User: The target is a bacterial AAA family ATPase.

Target sequence: MAKVIMTCGNLCSGKSTYAEKLGKELRAVVLSIDELMTTVLGRELGDMHDEYVRRCEQYLYKKAAETALAGTDVIIDWGFWKKAQRGYAREFFRQQGIDCEFHYIAVSNEEWERRIAARNAEVLNGRSDVYHIDSGLLEKFRTMFEEPDRQEMDMWIE

Starting binder: SDEFTDEEIEQLYEAFKAQAEELGIDEAVYDMMERLYEGAMSSEDKDEMLARFMEFADNNGIPFPEQ

Structure prediction before any mutation:
Amino acid sequence: MAKVIMTCGNLCSGKSTYAEKLGKELRAVVLSIDELMTTVLGRELGDMHDEYVRRCEQYLYKKAAETALAGTDVIIDWGFWKKAQRGYAREFFRQQGIDCEFHYIAVSNEEWERRIAARNAEVLNGRSDVYHIDSGLLEKFRTMFEEPDRQEMDMWIE
Amino acid sequence: SDEFTDEEIEQLYEAFKAQAEELGIDEAVYDMMERLYEGAMSSEDKDEMLARFMEFADNNGIPFPEQ
Repeated sequence: MAKVIMTCGNLCSGKSTYAEKLGKELRAVVLSIDELMTTVLGRELGDMHDEYVRRCEQYLYKKAAETALAGTDVIIDWGFWKKAQRGYAREFFRQQGIDCEFHYIAVSNEEWERRIAARNAEVLNGRSDVYHIDSGLLEKFRTMFEEPDRQEMDMWIE
Repeated sequence: SDEFTDEEIEQLYEAFKAQAEELGIDEAVYDMMERLYEGAMSSEDKDEMLARFMEFADNNGIPFPEQ
């Protein structure tokens, strides 16, 4: 039976590279939210961008289900940062009798910080910071990714 | 207290925008970042829109700011 695979990963985890590689190995259809948004969302939406992003997400869930029921494996390529998002996705597919999996691309906090610092150093090349974000706010943004529990994931990629 | 303010979202957006300008990022990517930023400013669930924004930027090679 075909299944839907969802990736979970923080910034700099290599999640999309993993999704692309797995898609080739399984001959799966890879559904990218970034690709859909950049293809169909116009600048004229203004205050409606949130609503239309959610419509894109719902479209991809429905298309993933349709593709899996037709017998083709599917990968939904986005980060699934929140536990509630992961729960919603599992319930959506469970209600339709579709097998689904979550694959977590794990990066330790130390490695994550190292990757972020390396990429910033390359961009800034020693220049002064022109934009100030205080350290408290940066930490607030850094904690937006809700690390999954092991039992929550079908694959743990380290 | 846990909710992001408009000022906090703007600070994040301006930092990512500055990184994108340094990298010479394609206009289409820049335009989508602005649209996601606008979505975050108007959203009732700012966390999800901000996550979408940051993930989009990351996927396009724009690093999370360190400063």

All structures and binding effects here are computed, not measured.

In the first round, is the binder improved by histidine in place of its Arg35, glutamine in place of Asp45, isoleucine in place of Met54 and arginine in place of Asn59?

Model: It appears not; predicted binding worsens sharply. Arg35 originally hydrogen-bonds to the backbone of target Leu41, and Asn59 to target Asp34. The variant has no reliable pose, so no single replacement can be blamed.

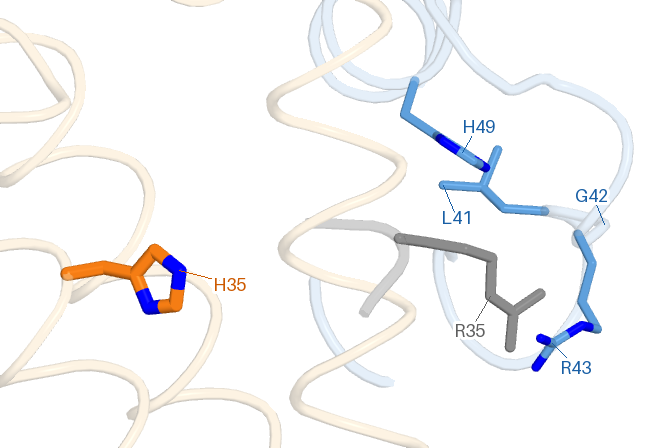
Histidine in place of Arg35, overlaid on the earlier pose near target Leu41 and Arg43, with the old side chain gray, the new orange and target residues blue. The close-ups each come from a single predicted structure, whose polar contacts are dashed; some don't hold up in repeat predictions, and the text doesn't count them.

User: What do tryptophan in place of Gln11, methionine in place of Ala15, tyrosine in place of Leu36 and isoleucine in place of Phe56 do to affinity?

Model: They lower predicted affinity greatly, again leaving the pose uncertain. The original residues touch target Leu137, Ile133, Met37 and Asp34, respectively. Three replacements add bulk, so crowding is possible.

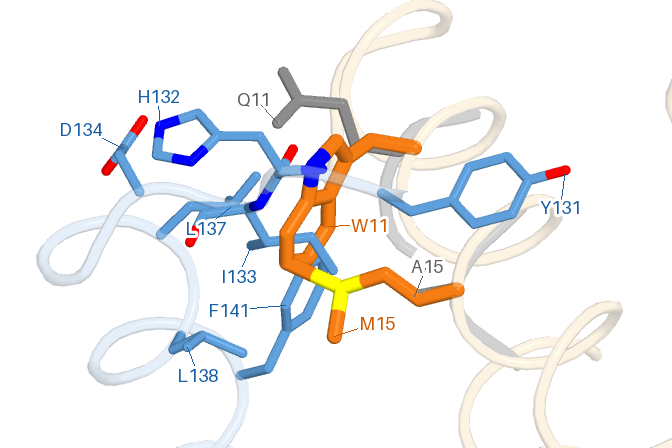
Tryptophan and methionine in place of Gln11 and Ala15, overlaid on the earlier pose near target Ile133 and Leu137.

User: Could glutamine in place of Glu55 cost the binder some grip?

Model: Yes, the modelled grip loosens greatly. Like glutamate, glutamine hydrogen-bonds to the backbone of target Gly79 and rests against Trp81. The missing negative charge may be what matters, since target Lys15 lies nearby.

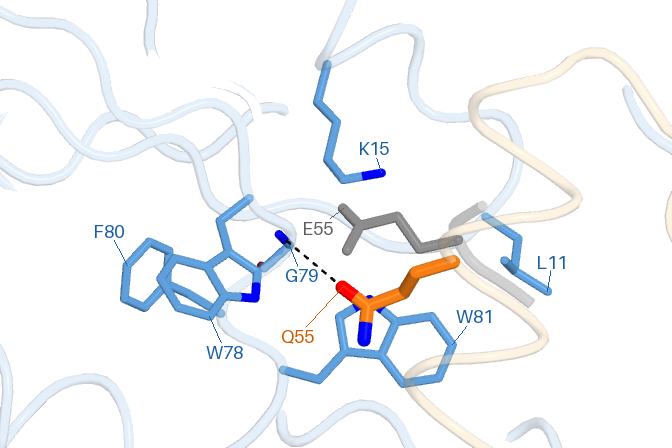
Glutamine in place of Glu55, near target Lys15, Gly79 and Trp81.

User: What is the expected affinity change with tyrosine in place of Glu55?

Model: A large predicted decrease. Tyrosine touches target Lys15, Asp34 and Trp78 and hydrogen-bonds to Asp77, but gives up the Gly79 bond. New contacts apparently cannot substitute for the carboxylate.

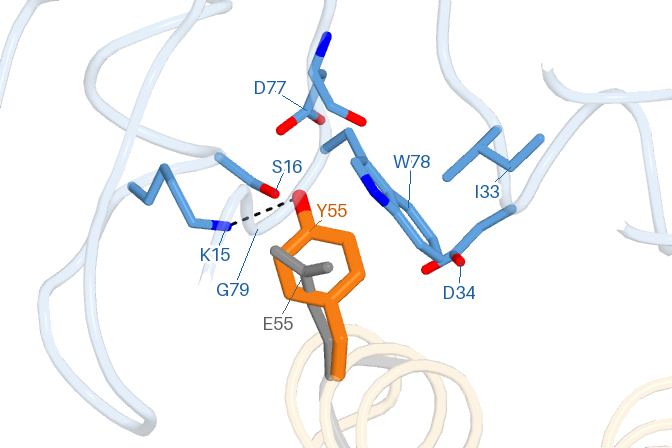
Tyrosine in place of Glu55, near target Lys15, Asp77 and Trp78.

User: Is the binder improved by glutamate in place of Gln11, arginine in place of Leu12, phenylalanine in place of Glu55 and valine in place of Ile62?

Model: It appears not; predicted binding is far weaker, with no dependable pose. Position 55 again loses its charge, though swapping the leucine against target Phe141 for a charged residue could also hurt.

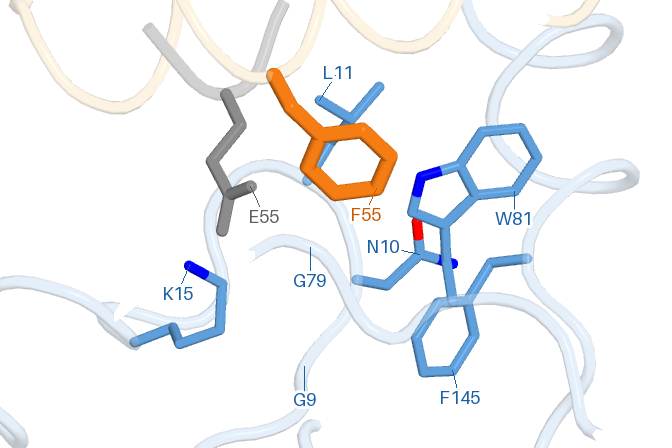
Phenylalanine in place of Glu55, near target Lys15 and Trp81.

User: What do aspartate in place of Gln11, asparagine in place of Asp47, valine in place of Leu50 and phenylalanine in place of Asn59 do?

Model: They lower predicted affinity. Val50 still touches target Met144, but the other replacements forfeit packing against target Leu137, a salt bridge to Lys82 and a hydrogen bond to Asp34. Any of these could contribute.

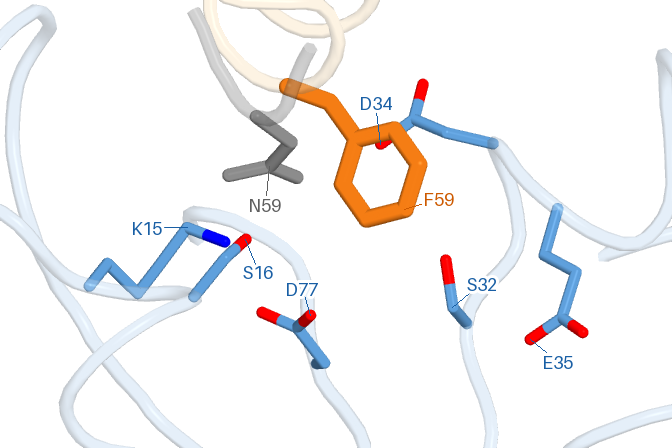
Phenylalanine in place of Asn59, near target Ser16, Ser32 and Asp34.

User: Could glutamate in place of Asp2 loosen the grip?

Model: No, the modelled grip stays about as before. Either acid only grazes target Lys140, and the starting binder remains the working design.

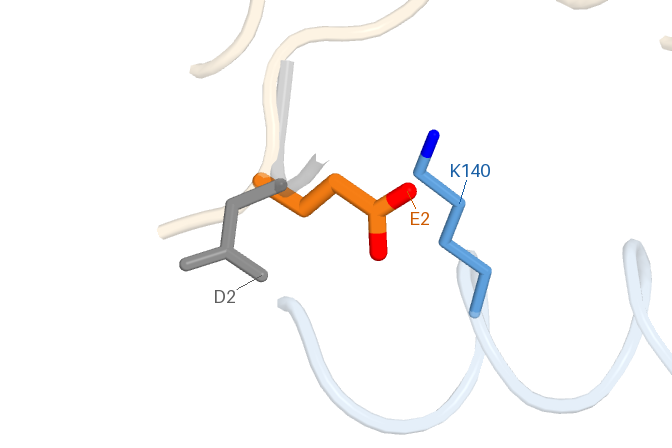
Glutamate in place of Asp2, near target Lys140.

User: What change is expected with tyrosine in place of Glu48?

Model: An increase in predicted affinity. In helix 3, Glu48 forms a salt bridge with target Arg54. Tyrosine instead lies against target Asp50, Val53, Arg54 and Glu57, and hydrogen-bonds to Glu57. A neutral ring with a hydroxyl probably suits this patch of mixed charges better than an acid. Tyr48 joins the working design.

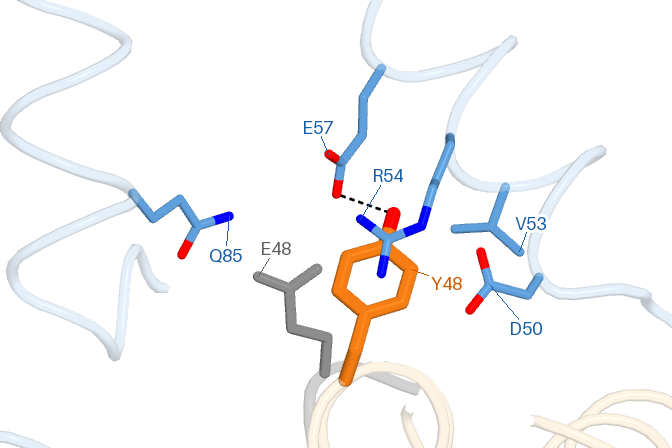
Tyrosine in place of Glu48, near target Val53, Arg54 and Glu57.

User: Is the binder improved by serine in place of Ala51?

Model: It appears not; predicted binding hardly changes. Both small side chains sit against target Trp81, and the hydroxyl gains no bond to the target. Alanine stays.

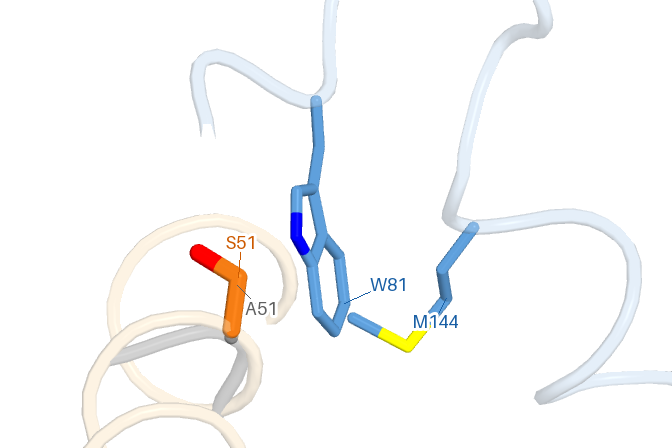
Serine in place of Ala51, near target Trp81.

User: What do glutamine in place of Asp31, alanine in place of Gly39, tyrosine in place of Arg52 and asparagine in place of Gln67 do?

Model: They raise predicted affinity, and all four enter the working design. Tyr52 trades arginine's salt bridge with target Glu57 for hydrogen bonds to Glu57, Trp78 and Gln85, while still touching Ile33 and Val53. Ala39 adds packing against target Met48 and Asp50. Asn67 bonds to the backbone of target Ile133, and Gln31 touches target Arg43 without the former salt bridge. Tyrosine seems suited to its partly greasy, partly polar pocket, but the credit cannot be divided.

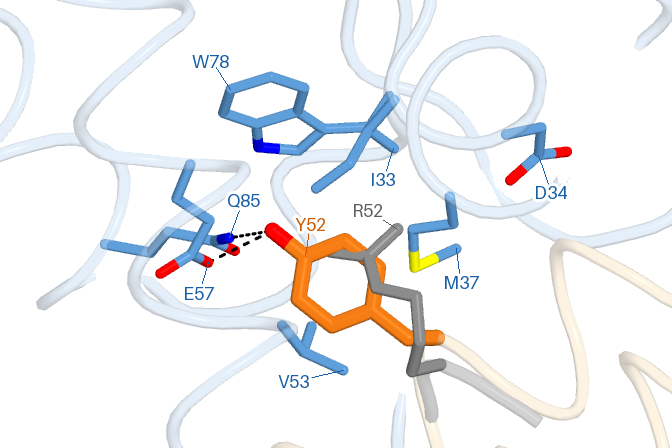
Tyrosine in place of Arg52, near target Glu57, Trp78 and Gln85.

User: Could tyrosine in place of Ala51 cost some grip?

Model: Yes, the modelled grip loosens. Tyrosine keeps the contact with target Trp81 and reaches Asn10, Leu11 and Met144, but binder Leu12 and Met32 lose contacts elsewhere. Since serine is tolerated, the ring's bulk may disturb the fit.

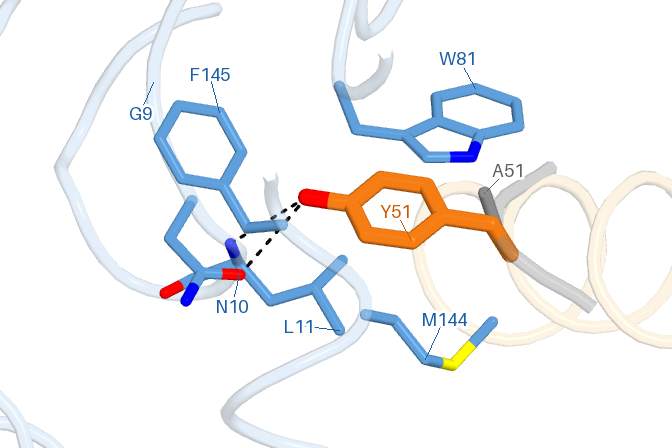
Tyrosine in place of Ala51, near target Asn10, Leu11 and Trp81.

User: What change is expected with arginine in place of Gln11, asparagine in place of Asp45, isoleucine in place of Pro63 and glutamine in place of Asn67?

Model: A large drop in predicted affinity. Position 11 leaves target Leu137, position 45 loses a salt bridge to target Arg54, and position 67 its bond to target Ile133. Ile63 still touches target Arg119. The damage may be cumulative.

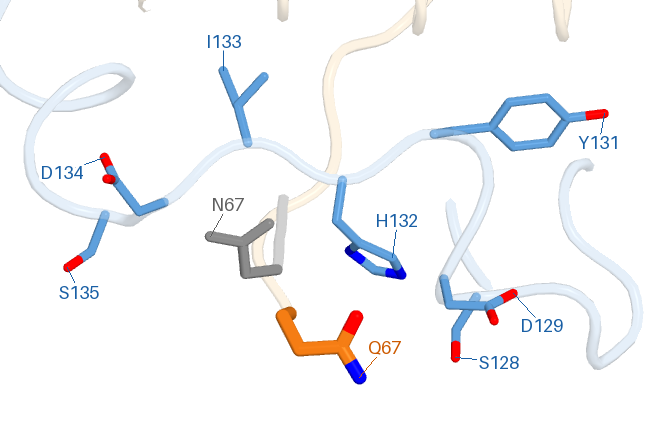
Glutamine in place of Asn67, near target His132 and Ile133.

User: Is the binder improved by methionine in place of Leu36?

Model: It appears not; predicted binding worsens. Both residues touch target Met37, so the local contacts offer no clear explanation. Branched leucine may hold helix 2 more firmly than flexible methionine.

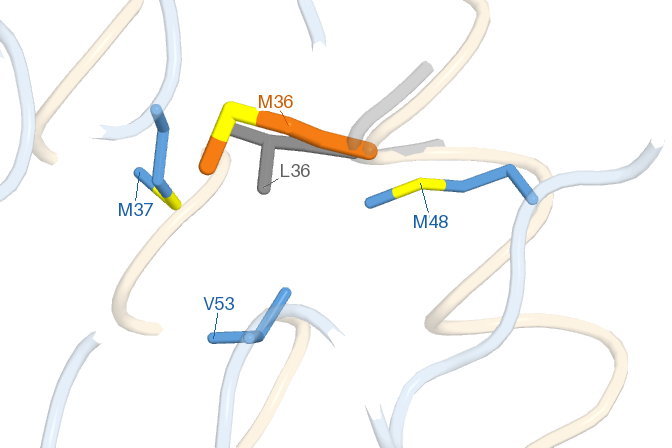
Methionine in place of Leu36, near target Met37.

User: What do alanine in place of Asp2, methionine in place of Phe4, glutamate in place of Arg35 and isoleucine in place of Phe64 do?

Model: They lower predicted affinity. Positions 2 and 4 keep their contacts, but Glu35 abandons arginine's backbone bonds to target Leu41 and Gly46. Ile64 gains target Ile116 while losing Leu138 and Arg142. Positions 35 and 64 are the likelier causes.

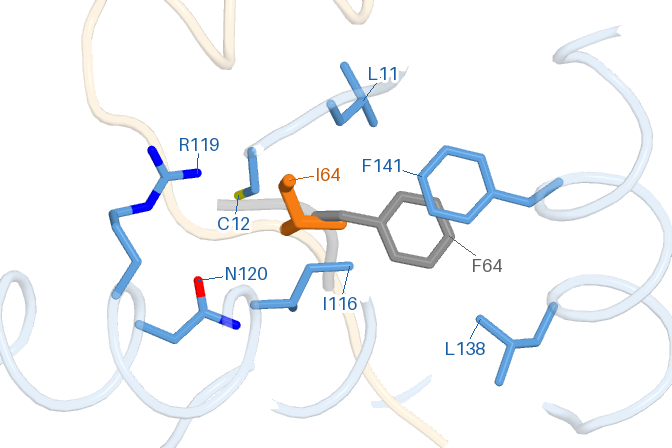
Isoleucine in place of Phe64, near target Leu11, Ile116 and Phe141.

User: Could alanine in place of Gln19 weaken the grip?

Model: No, the modelled grip is essentially unchanged, although a hydrogen bond to target Asn120 and contacts with Val123 and Tyr131 disappear. These seem dispensable, but the working design keeps glutamine.

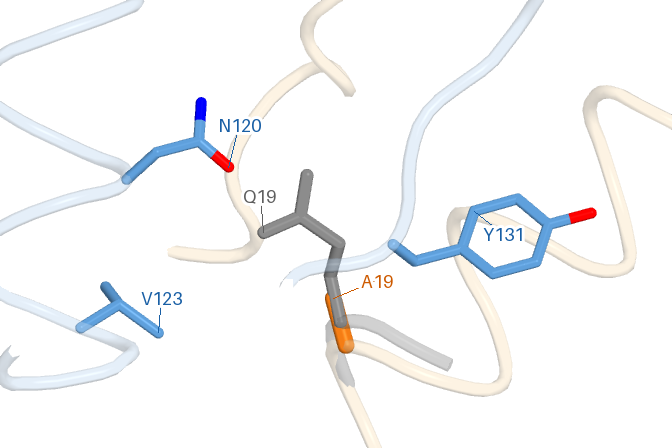
Alanine in place of Gln19, near target Asn120, Val123 and Tyr131.

User: What change is expected with lysine in place of Arg35?

Model: A decrease in predicted affinity. Lysine retains the charge and the backbone bond to target Gly46, but loses the bond to Leu41 and contact with Arg43. Arginine's broad guanidinium group probably spans this loop better.

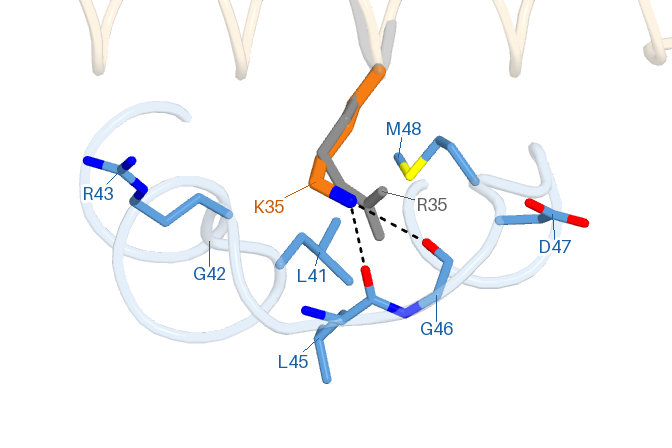
Lysine in place of Arg35, near target Leu41, Arg43 and Gly46.

User: Is the binder improved by serine in place of Glu22, leucine in place of Met32, proline in place of Tyr52 and alanine in place of Pro65?

Model: It appears not; predicted binding falls steeply. Pro52 retains only target Val53, loses tyrosine's hydrogen bonds and may distort helix 3. Ser22 also loses a salt bridge to target Arg127, and Ala65 leaves target Tyr131 and Ile133, so proline may not be solely responsible.

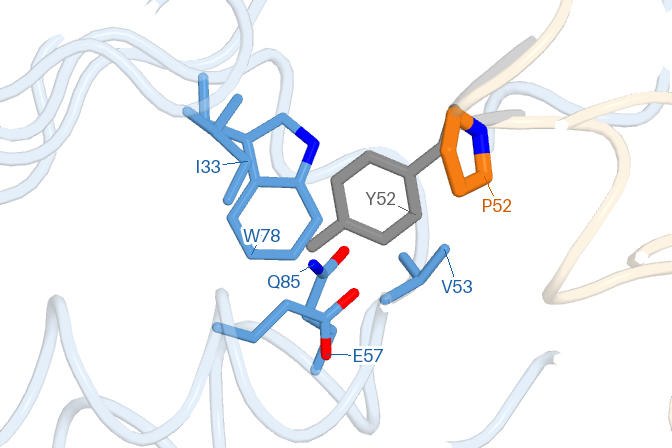
Proline in place of Tyr52, near target Val53, Glu57 and Trp78.

User: What do valine in place of Glu22, serine in place of Leu23, asparagine in place of Glu66 and methionine in place of Asn67 do?

Model: They lower predicted affinity. Salt bridges to target Arg127 and Arg142 vanish, and Ser23 only brushes target Val123. Asn66 bonds to target Asp129 and Met67 reaches target Trp112 and Ile116, apparently without compensating.

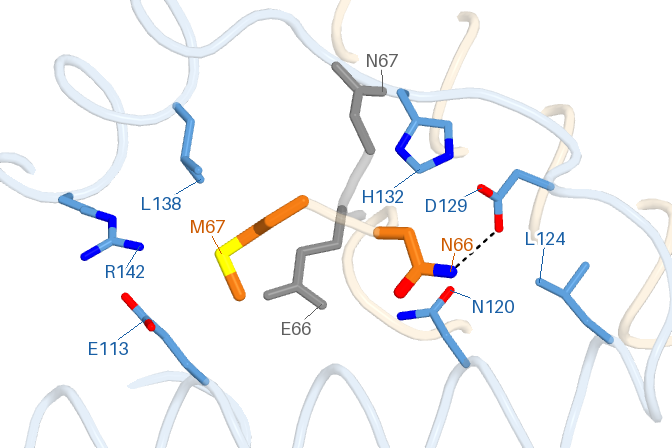
Asparagine and methionine in place of Glu66 and Asn67, near target Asn120, Asp129 and Leu138.

User: Which design is best overall?

Model: The working design carrying Gln31, Ala39, Tyr48, Tyr52 and Asn67. It is predicted to bind far better than the start, with a confidently modelled interface.

Final sequence: SDEFTDEEIEQLYEAFKAQAEELGIDEAVYQMMERLYEAAMSSEDKDYMLAYFMEFADNNGIPFPEN

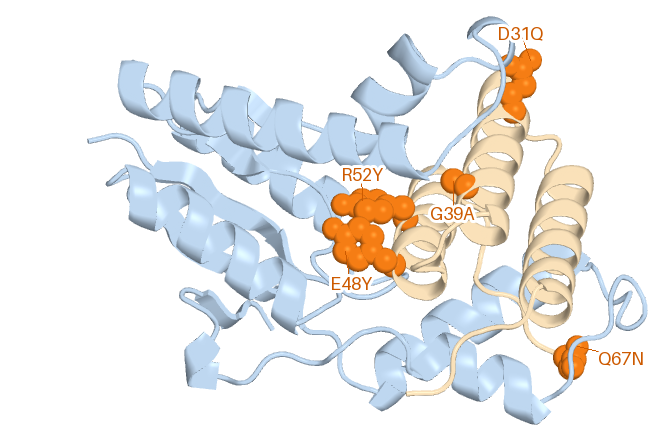
The final complex, with the target pale blue, the binder pale orange and changed side chains as orange spheres.

User: What does this target want from a binder?

Model: The predictions favor an interface centered on helix 3. Binder position 55 wants glutamate, which in the final model pairs with target Lys15 and bonds to the Gly79 backbone. Position 48 favors tyrosine beside target Arg54 and Glu57. Tyrosine also appears to suit position 52, though it arrives with other replacements. Position 51 is best kept small against target Trp81.

In helix 2, the predictions favor arginine at 35 for the target's loop backbone and leucine at 36 against target Met37. Less certainly, they support keeping the binder's hydrophobic Leu12 and Phe64 against target Phe141, and its acidic Glu22 and Glu66 opposite target arginines. Positions 2 and 19 look tolerant.

They argue against neutralizing Glu55, putting a large ring at 51, or assuming that conservative replacements at 35 and 36 are harmless.